# Tuning a nanobody against a viral A-type inclusion protein

The target was a protein annotated as a viral A-type inclusion protein, from Phaeodactylibacter sp., or possibly one domain of it.

Target sequence: MQTRMLTLSLALMLLAAACSNGGQSSQAEEEKFTTEQQTAQQAAFQKMMAVHDVAMEKIIEMNRLARSLKPYLDSLDDKRQLEEVNLAITRLETADEAMMQWMANSPKLGKLRDTLQHEQIIALLENEEKNIDKIGEEMTSSLENGKAVLANIQEPQKEN

Starting nanobody: EVQLVESGGGLVQAGGSLRLSCAASGFTVSDAPSYWYRQAPGKEREWVAAINYRGNTFYADSVKGRFTISRDNSKNTVYLQMNSLKPEDTAVYYCNVLDSSRGDKGEKYWGQGTQVTVSS

Folding the sequences together gives this model.
Amino acid sequence: MQTRMLTLSLALMLLAAACSNGGQSSQAEEEKFTTEQQTAQQAAFQKMMAVHDVAMEKIIEMNRLARSLKPYLDSLDDKRQLEEVNLAITRLETADEAMMQWMANSPKLGKLRDTLQHEQIIALLENEEKNIDKIGEEMTSSLENGKAVLANIQEPQKEN
Amino acid sequence: EVQLVESGGGLVQAGGSLRLSCAASGFTVSDAPSYWYRQAPGKEREWVAAINYRGNTFYADSVKGRFTISRDNSKNTVYLQMNSLKPEDTAVYYCNVLDSSRGDKGEKYWGQGTQVTVSS
Repeated sequence: MQTRMLTLSLALMLLAAACSNGGQSSQAEEEKFTTEQQTAQQAAFQKMMAVHDVAMEKIIEMNRLARSLKPYLDSLDDKRQLEEVNLAITRLETADEAMMQWMANSPKLGKLRDTLQHEQIIALLENEEKNIDKIGEEMTSSLENGKAVLANIQEPQKEN
Repeated sequence: EVQLVESGGGLVQAGGSLRLSCAASGFTVSDAPSYWYRQAPGKEREWVAAINYRGNTFYADSVKGRFTISRDNSKNTVYLQMNSLKPEDTAVYYCNVLDSSRGDKGEKYWGQGTQVTVSS
């Protein structure tokens, strides 16, 4: 006979783990998903949000850099430098806005549980994790580019 | 010291309107990205709206077209105008501001929240 059936203490531990799961899953509709499925959904959601939270740490530096670059639009004479500054600002601001748009459309785990099956929820959360990761990569890349542009402007020019 | 004080919540019938205020002290909101979040009992805090340092506004899909975030620099205050309220909007509403002008690393400044209750 199955040794798993004789390990009723494991079933009791699973029930205790289910009781220790706090949060939004205390609704009357929680029985749509098993405890294992709810745990996997929460983990996928938290992983997606961890990527988002790390990327959000760059917002302040991105804003400062864009603000530092903007006065040069009024003070530089060289057409190539002006184009580089304008593009650097545009990349920083576009990445900032992409993060805000992702937040506007980001999944709400409770709503997903109301409308989707388990496999659909996991696939959606994993896809949105990839989308937010791409946004975070552009935030990083725009920062690196903007810093390089600022450094080049602040070095002595050899124009005369 | 940054301080944020939310106000303007209350009890309202479905379809009604409320205007929330978030008065800031200790920094100028004109250069800070500002956010509204809400949290219903037993649920995770969710983002509702943002206004970035340039003044562009962004909204969660659930409130788009009904809510408007704005900023009044002369009063150092961020607002959330809430129209066509639904029972699902019932929550404590928090403003959150990322103050970069004081050298902070994006430290979150939160108020204590203001309760919005929408009855059917």

The site was mostly helical. Hydrophobic target residues (M56, I60, M100, M103) lay between a basic patch (R64, R67) and an acidic one (E93, E97). The binder's CDR1 and CDR3 reached the basic patch, and its CDR2 the acidic one.

All structures and binding effects here are computational predictions, not experimental measurements. Numbering is sequential along each chain, not by an antibody scheme. Each trial mutated the parent, meaning the best binder so far.

## 1. P33A+N56K

P33 in CDR1 grazed target I59 and N63, while N56 in CDR2 hydrogen-bonded to target E97. With both mutations made, binding was predicted to be better, and this variant became the parent.

A33 only brushed target N63, but K56 packed against target E97 and formed a salt bridge with it. Charge pairing was the likely benefit, although neither mutation was tested alone.

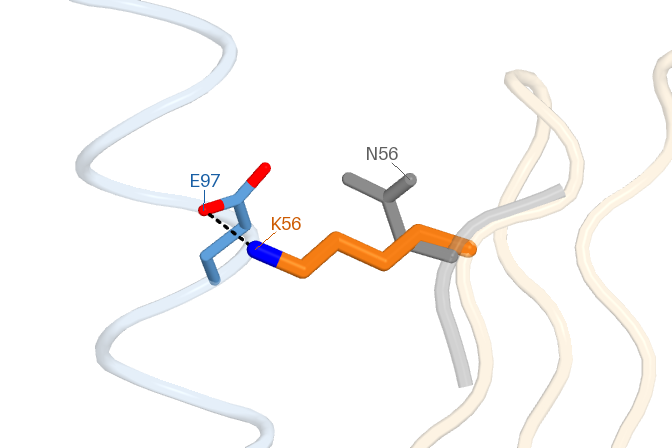
N56K beside target E97, with the old side chain gray, the new one orange and the target blue. Dashes in these pictures mark polar contacts in a single prediction; the text goes by what most predictions agree on, which may be fewer bonds.

## 2. F58A+G103F

F58 in CDR2 rested on target E97 and M100, and the backbone of G103 in CDR3 hydrogen-bonded to target R64. These mutations yielded a far looser predicted binder.

The pose shifted. A58 kept only target M100, F103 merely grazed target R64, and binder D61 lost its backbone bond to target A104. Removing either the ring or the flexible glycine could have been responsible.

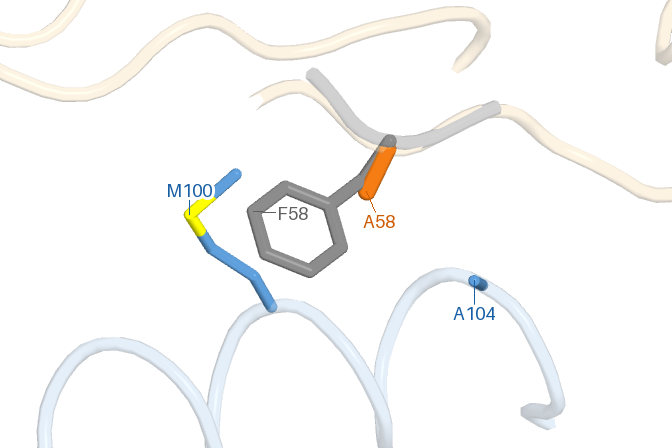
F58A with target M100 and A104, the parent overlaid on the variant's pose.

## 3. G103T+D104G

G103 bonded to target R64, which its neighbor D104 barely reached. The parent was predicted to remain by far the better binder.

Neither new residue held a steady contact, and binder S100 lost its hydrogen bond to target R67. Threonine allows fewer backbone shapes than glycine and may have distorted the loop.

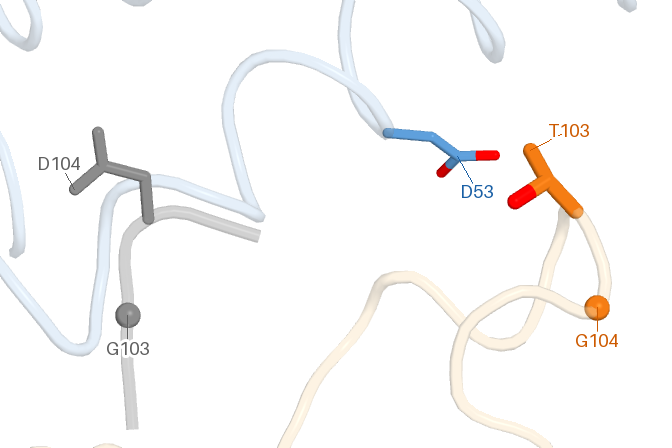
G103T+D104G with target D53, the parent overlaid on the variant's pose.

## 4. N52T+G103E

N52 in CDR2 lay at the edge of target D96 and E97, and G103 supplied the backbone bond to target R64. The variant complex was predicted to bind far less tightly.

No reliable pose emerged, so contacts could not explain the result. Still, even a glutamate, complementary in charge to arginine, had not proved a useful replacement for the glycine in this pairing.

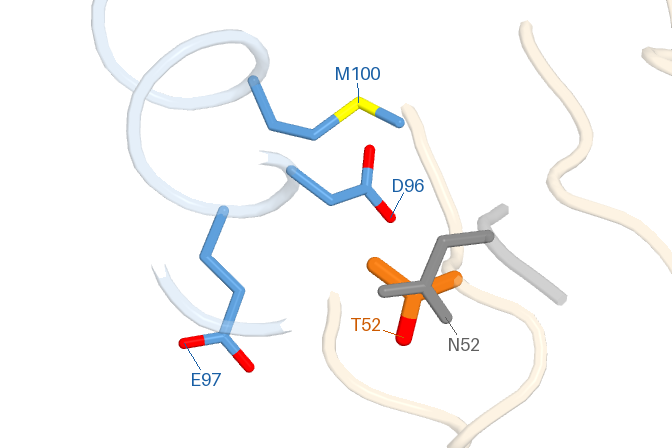
N52T with target D96, E97 and M100.

## 5. Y53W+S100L+G106A

Y53 in CDR2 packed against target N63 and E93 and hydrogen-bonded to the latter. In CDR3, S100 touched target I60 and bonded to target R67, while G106 skimmed target I60. With these mutations, the hold on the target was expected to weaken.

In a shifted pose, W53 lay against target A66, K70 and E93, L100 against target N63 and R67, and A106 against target I60. The new packing apparently could not offset losing two hydroxyl groups and binder R54's salt bridge to target E97.

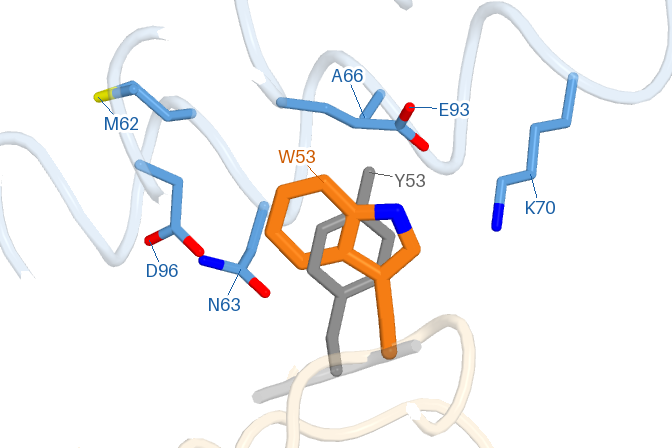
Y53W with target N63, A66, K70, E93 and their neighbors.

## 6. Y59I+S100L+K105Y

Y59 in CDR2 and K105 in CDR3 barely met target A104 and I60, respectively, while S100 bonded to target R67. Predicted binding worsened sharply.

I59 and Y105 remained marginal, and L100 bonded to target R67 through its backbone. Binder Y35 came off target M56, and binder L98 off target I59. The bulkier leucine may have unsettled the nearby packing.

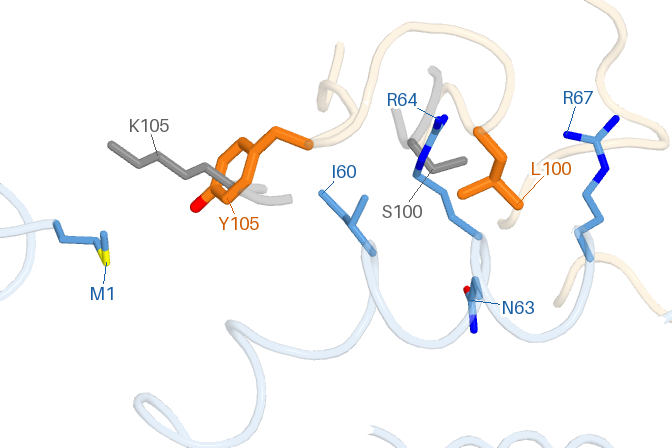
S100L+K105Y with target M1, I60, N63, R64 and R67.

## 7. Y53W+F58W+L98I

Y53 contacted target N63 and E93, F58 covered target E97 and M100, and L98 in CDR3 sat on target I59 and I60. With all three replaced, binding was predicted to be far poorer.

The model found no dependable pose, leaving the cause uncertain. Each substitution preserved chemical class, so side-chain shape may have mattered.

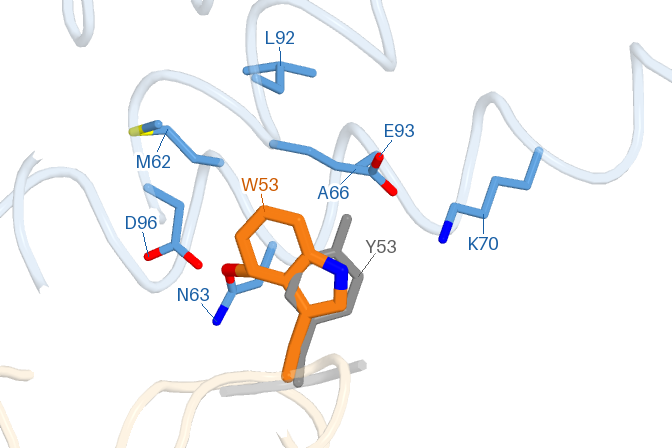
Y53W with target N63, A66, K70, E93 and nearby residues.

## 8. Y59L+L98S

Y59 grazed target A104, and L98 spanned target I59 and I60. The pair yielded a looser predicted binder.

L59 stayed peripheral, while S98 kept target I60 but lost target I59. A small polar side chain probably covered the two isoleucines poorly.

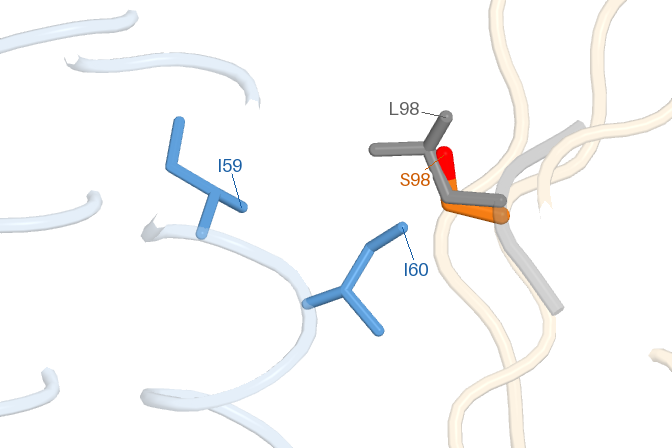
L98S with target I59 and I60.

## 9. L98E+D104E

L98 covered the same two target isoleucines, and D104 lightly touched target R64. The parent was again expected to be the better binder.

E104 gained a backbone bond to target R64, but E98 lost target I59, and binder S100 left target I60. Like serine, glutamate seemed a poor match for this hydrophobic spot.

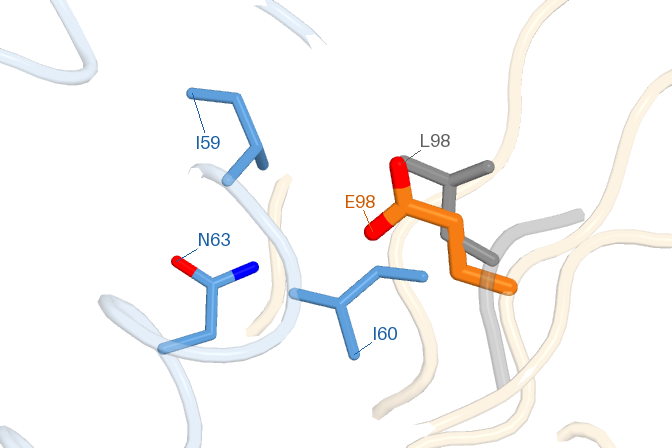
L98E with target I59, I60 and N63.

## 10. V29L+D31E+Y59V

In CDR1, V29 had no steady contact and D31 leaned on target R67, while Y59 in CDR2 grazed target A104. The variant was predicted to bind more tightly and became the parent.

E31 formed a salt bridge with target R67, and binder S100 added a backbone bond to it. L29 still made no steady contact, and V59 hardly any. Glutamate's longer reach may have helped, but its contribution was not isolated.

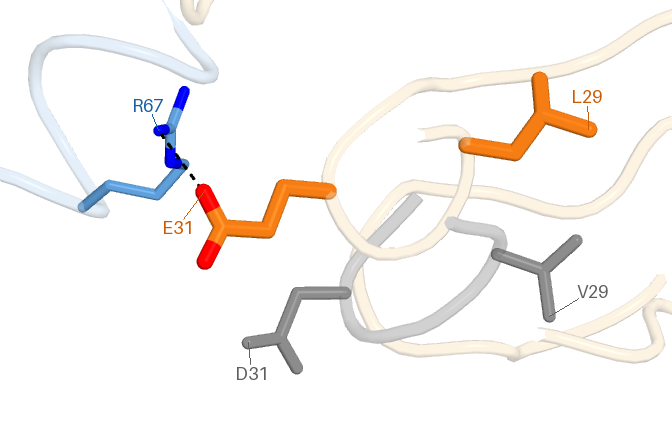
V29L+D31E with target R67.

## 11. F58Y+S100N

F58 lay on target E97 and M100. S100 packed against target I60 and R64 and bonded to target R64 and R67. These mutations were expected to weaken the interaction.

Y58 kept only target M100, and binder K56 no longer packed against target E97. N100 retained its packing but lost its hydrogen bonds, suggesting that polarity alone could not substitute for serine's compact fit.

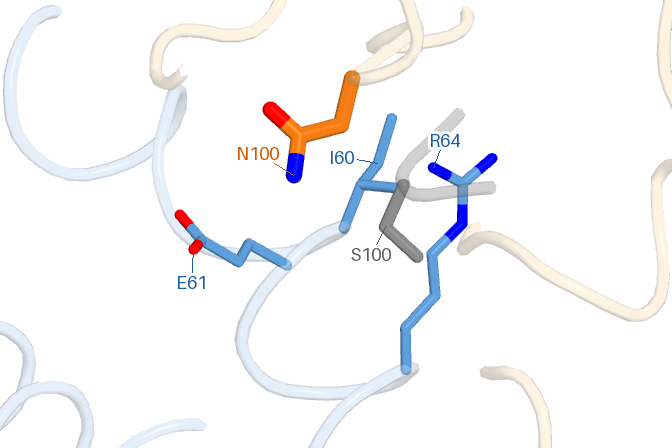
S100N with target I60, E61 and R64, the parent overlaid on the variant's pose.

## 12. E31D+Y35I

E31 formed a salt bridge with target R67, and Y35 in CDR1 packed against target M56 and M100. Predicted binding improved, making this variant the parent.

The restored D31 bonded to target R67 through its backbone, I35 only brushed target M56, and binder N52 gained a hydrogen bond to target D96. These contacts did not readily explain the gain, but the salt bridge at position 31 was evidently dispensable.

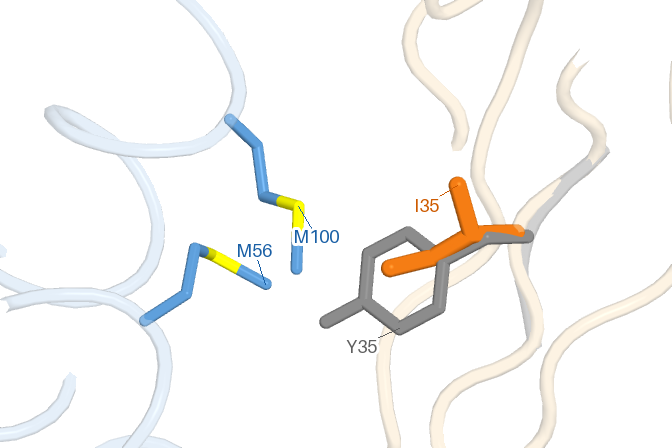
Y35I with target M56 and M100, the parent overlaid on the variant's pose.

## 13. D31Y+S100R

D31 and S100 both bonded to target R67, and S100 also nestled against target I60, N63 and R64. With both changed, binding was predicted to be poorer.

The pose moved. Y31 packed against target R67, while R100 kept just a backbone bond to target R64. A long, positive side chain was probably unwelcome beside two target arginines.

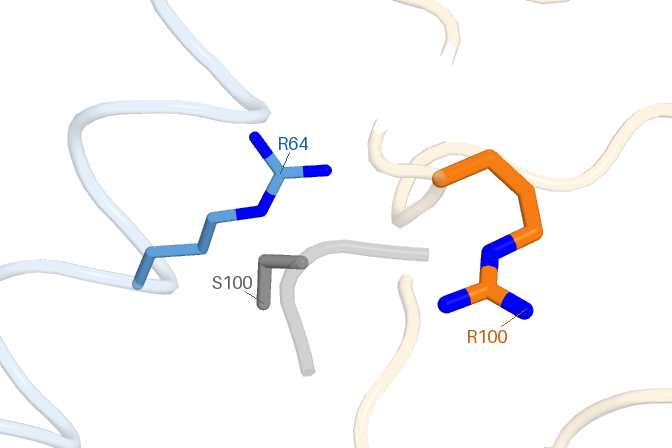
S100R with target R64, the parent overlaid on the variant's pose.

## 14. Y53R+D99Y

Y53 touched target N63 and bonded to target E93, while D99 in CDR3 grazed target I60. The mutations yielded a far looser predicted binder.

The pose shifted, and Y99 remained marginal. R53 kept target N63 but lost target E93 and sat near target K70, where repulsion was plausible. Like tryptophan, it did not reproduce tyrosine's hydrogen bond.

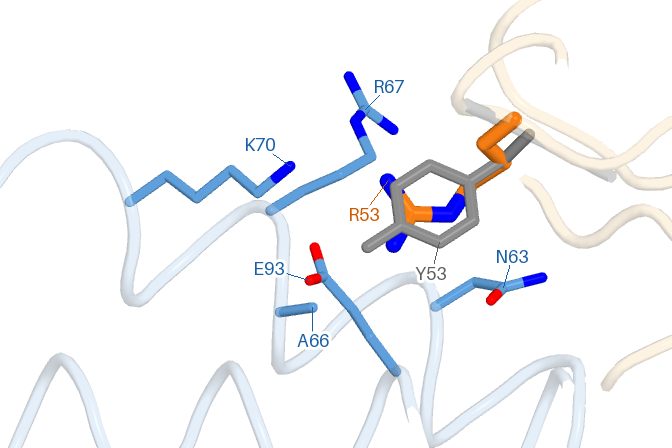
Y53R with target N63, A66, R67, K70 and E93.

## 15. F58L+D104E

F58 spread across target E97, M100 and Q101, and the backbone of D104 bonded to target R64. The parent was predicted to bind far better than this variant.

E104 preserved that bond, but L58 held only target M100. The pose shifted, breaking binder Y53's bond to target E93 and binder D61's to target A104. Leucine probably lacked the ring's breadth.

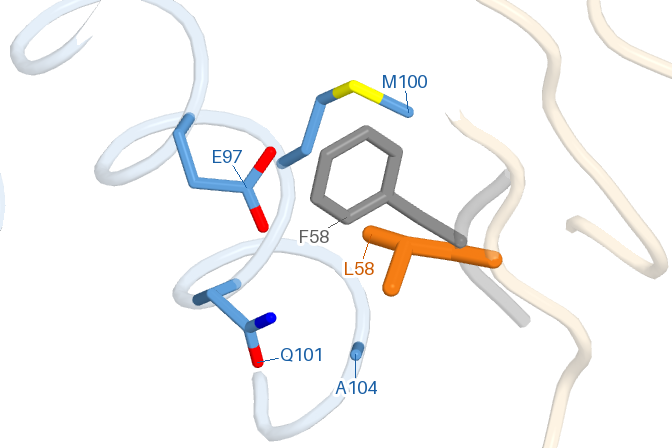
F58L with target E97, M100, Q101 and A104.

## 16. F58M+K105T

F58 covered target E97, M100 and Q101, while K105 skimmed target I60 and R64. The variant complex was predicted to bind far less tightly.

M58 slid to target M100, Q101 and A104, and T105 barely reached target D53 and E57. As the pose moved, binder R54 lost its salt bridge to target E93. Phenylalanine's particular shape may have held CDR2 in register.

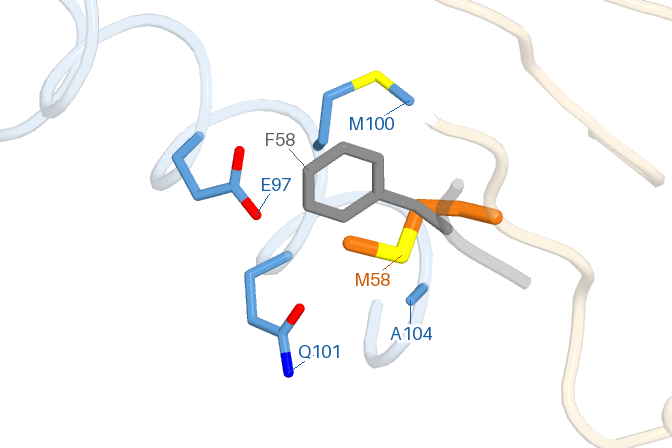
F58M with target E97, M100, Q101 and A104.

## What the target wants from a binder

The best design came from trial 12 and carried V29L+P33A+Y35I+N56K+Y59V. It was predicted to bind far better than the starting nanobody, with a confidently modelled interface.

Final sequence: EVQLVESGGGLVQAGGSLRLSCAASGFTLSDAASIWYRQAPGKEREWVAAINYRGKTFVADSVKGRFTISRDNSKNTVYLQMNSLKPEDTAVYYCNVLDSSRGDKGEKYWGQGTQVTVSS

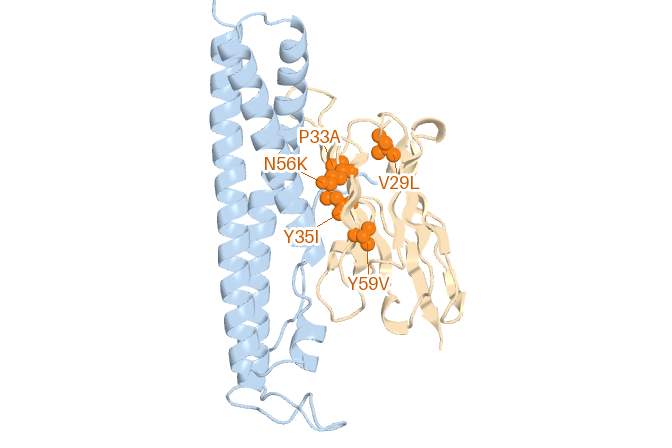
The final complex, with the target pale blue, the binder pale orange and side chains that differ from the start as orange spheres.

Because mutations always came in groups, the preferences at single positions are inferences. In the binder's CDR2, the predictions favored positive R54 and K56 facing target E93 and E97, with N52 bonding to target D96. They also favored tyrosine at 53, bonding to target E93, and phenylalanine at 58, over target E97, M100 and Q101.

In CDR3, they favored leucine at 98 on target I59 and I60, a small serine at 100 bonding to target R67, and glycine at 103 bonding through its backbone to target R64. At position 31 in CDR1, either acidic residue suited target R67. The untested framework residues W47 and D61 contacted the target around A104.

The predictions argued against polar residues at binder position 98, larger ones at 100, and replacing Y53, F58 or G103, even where the substitution looked conservative.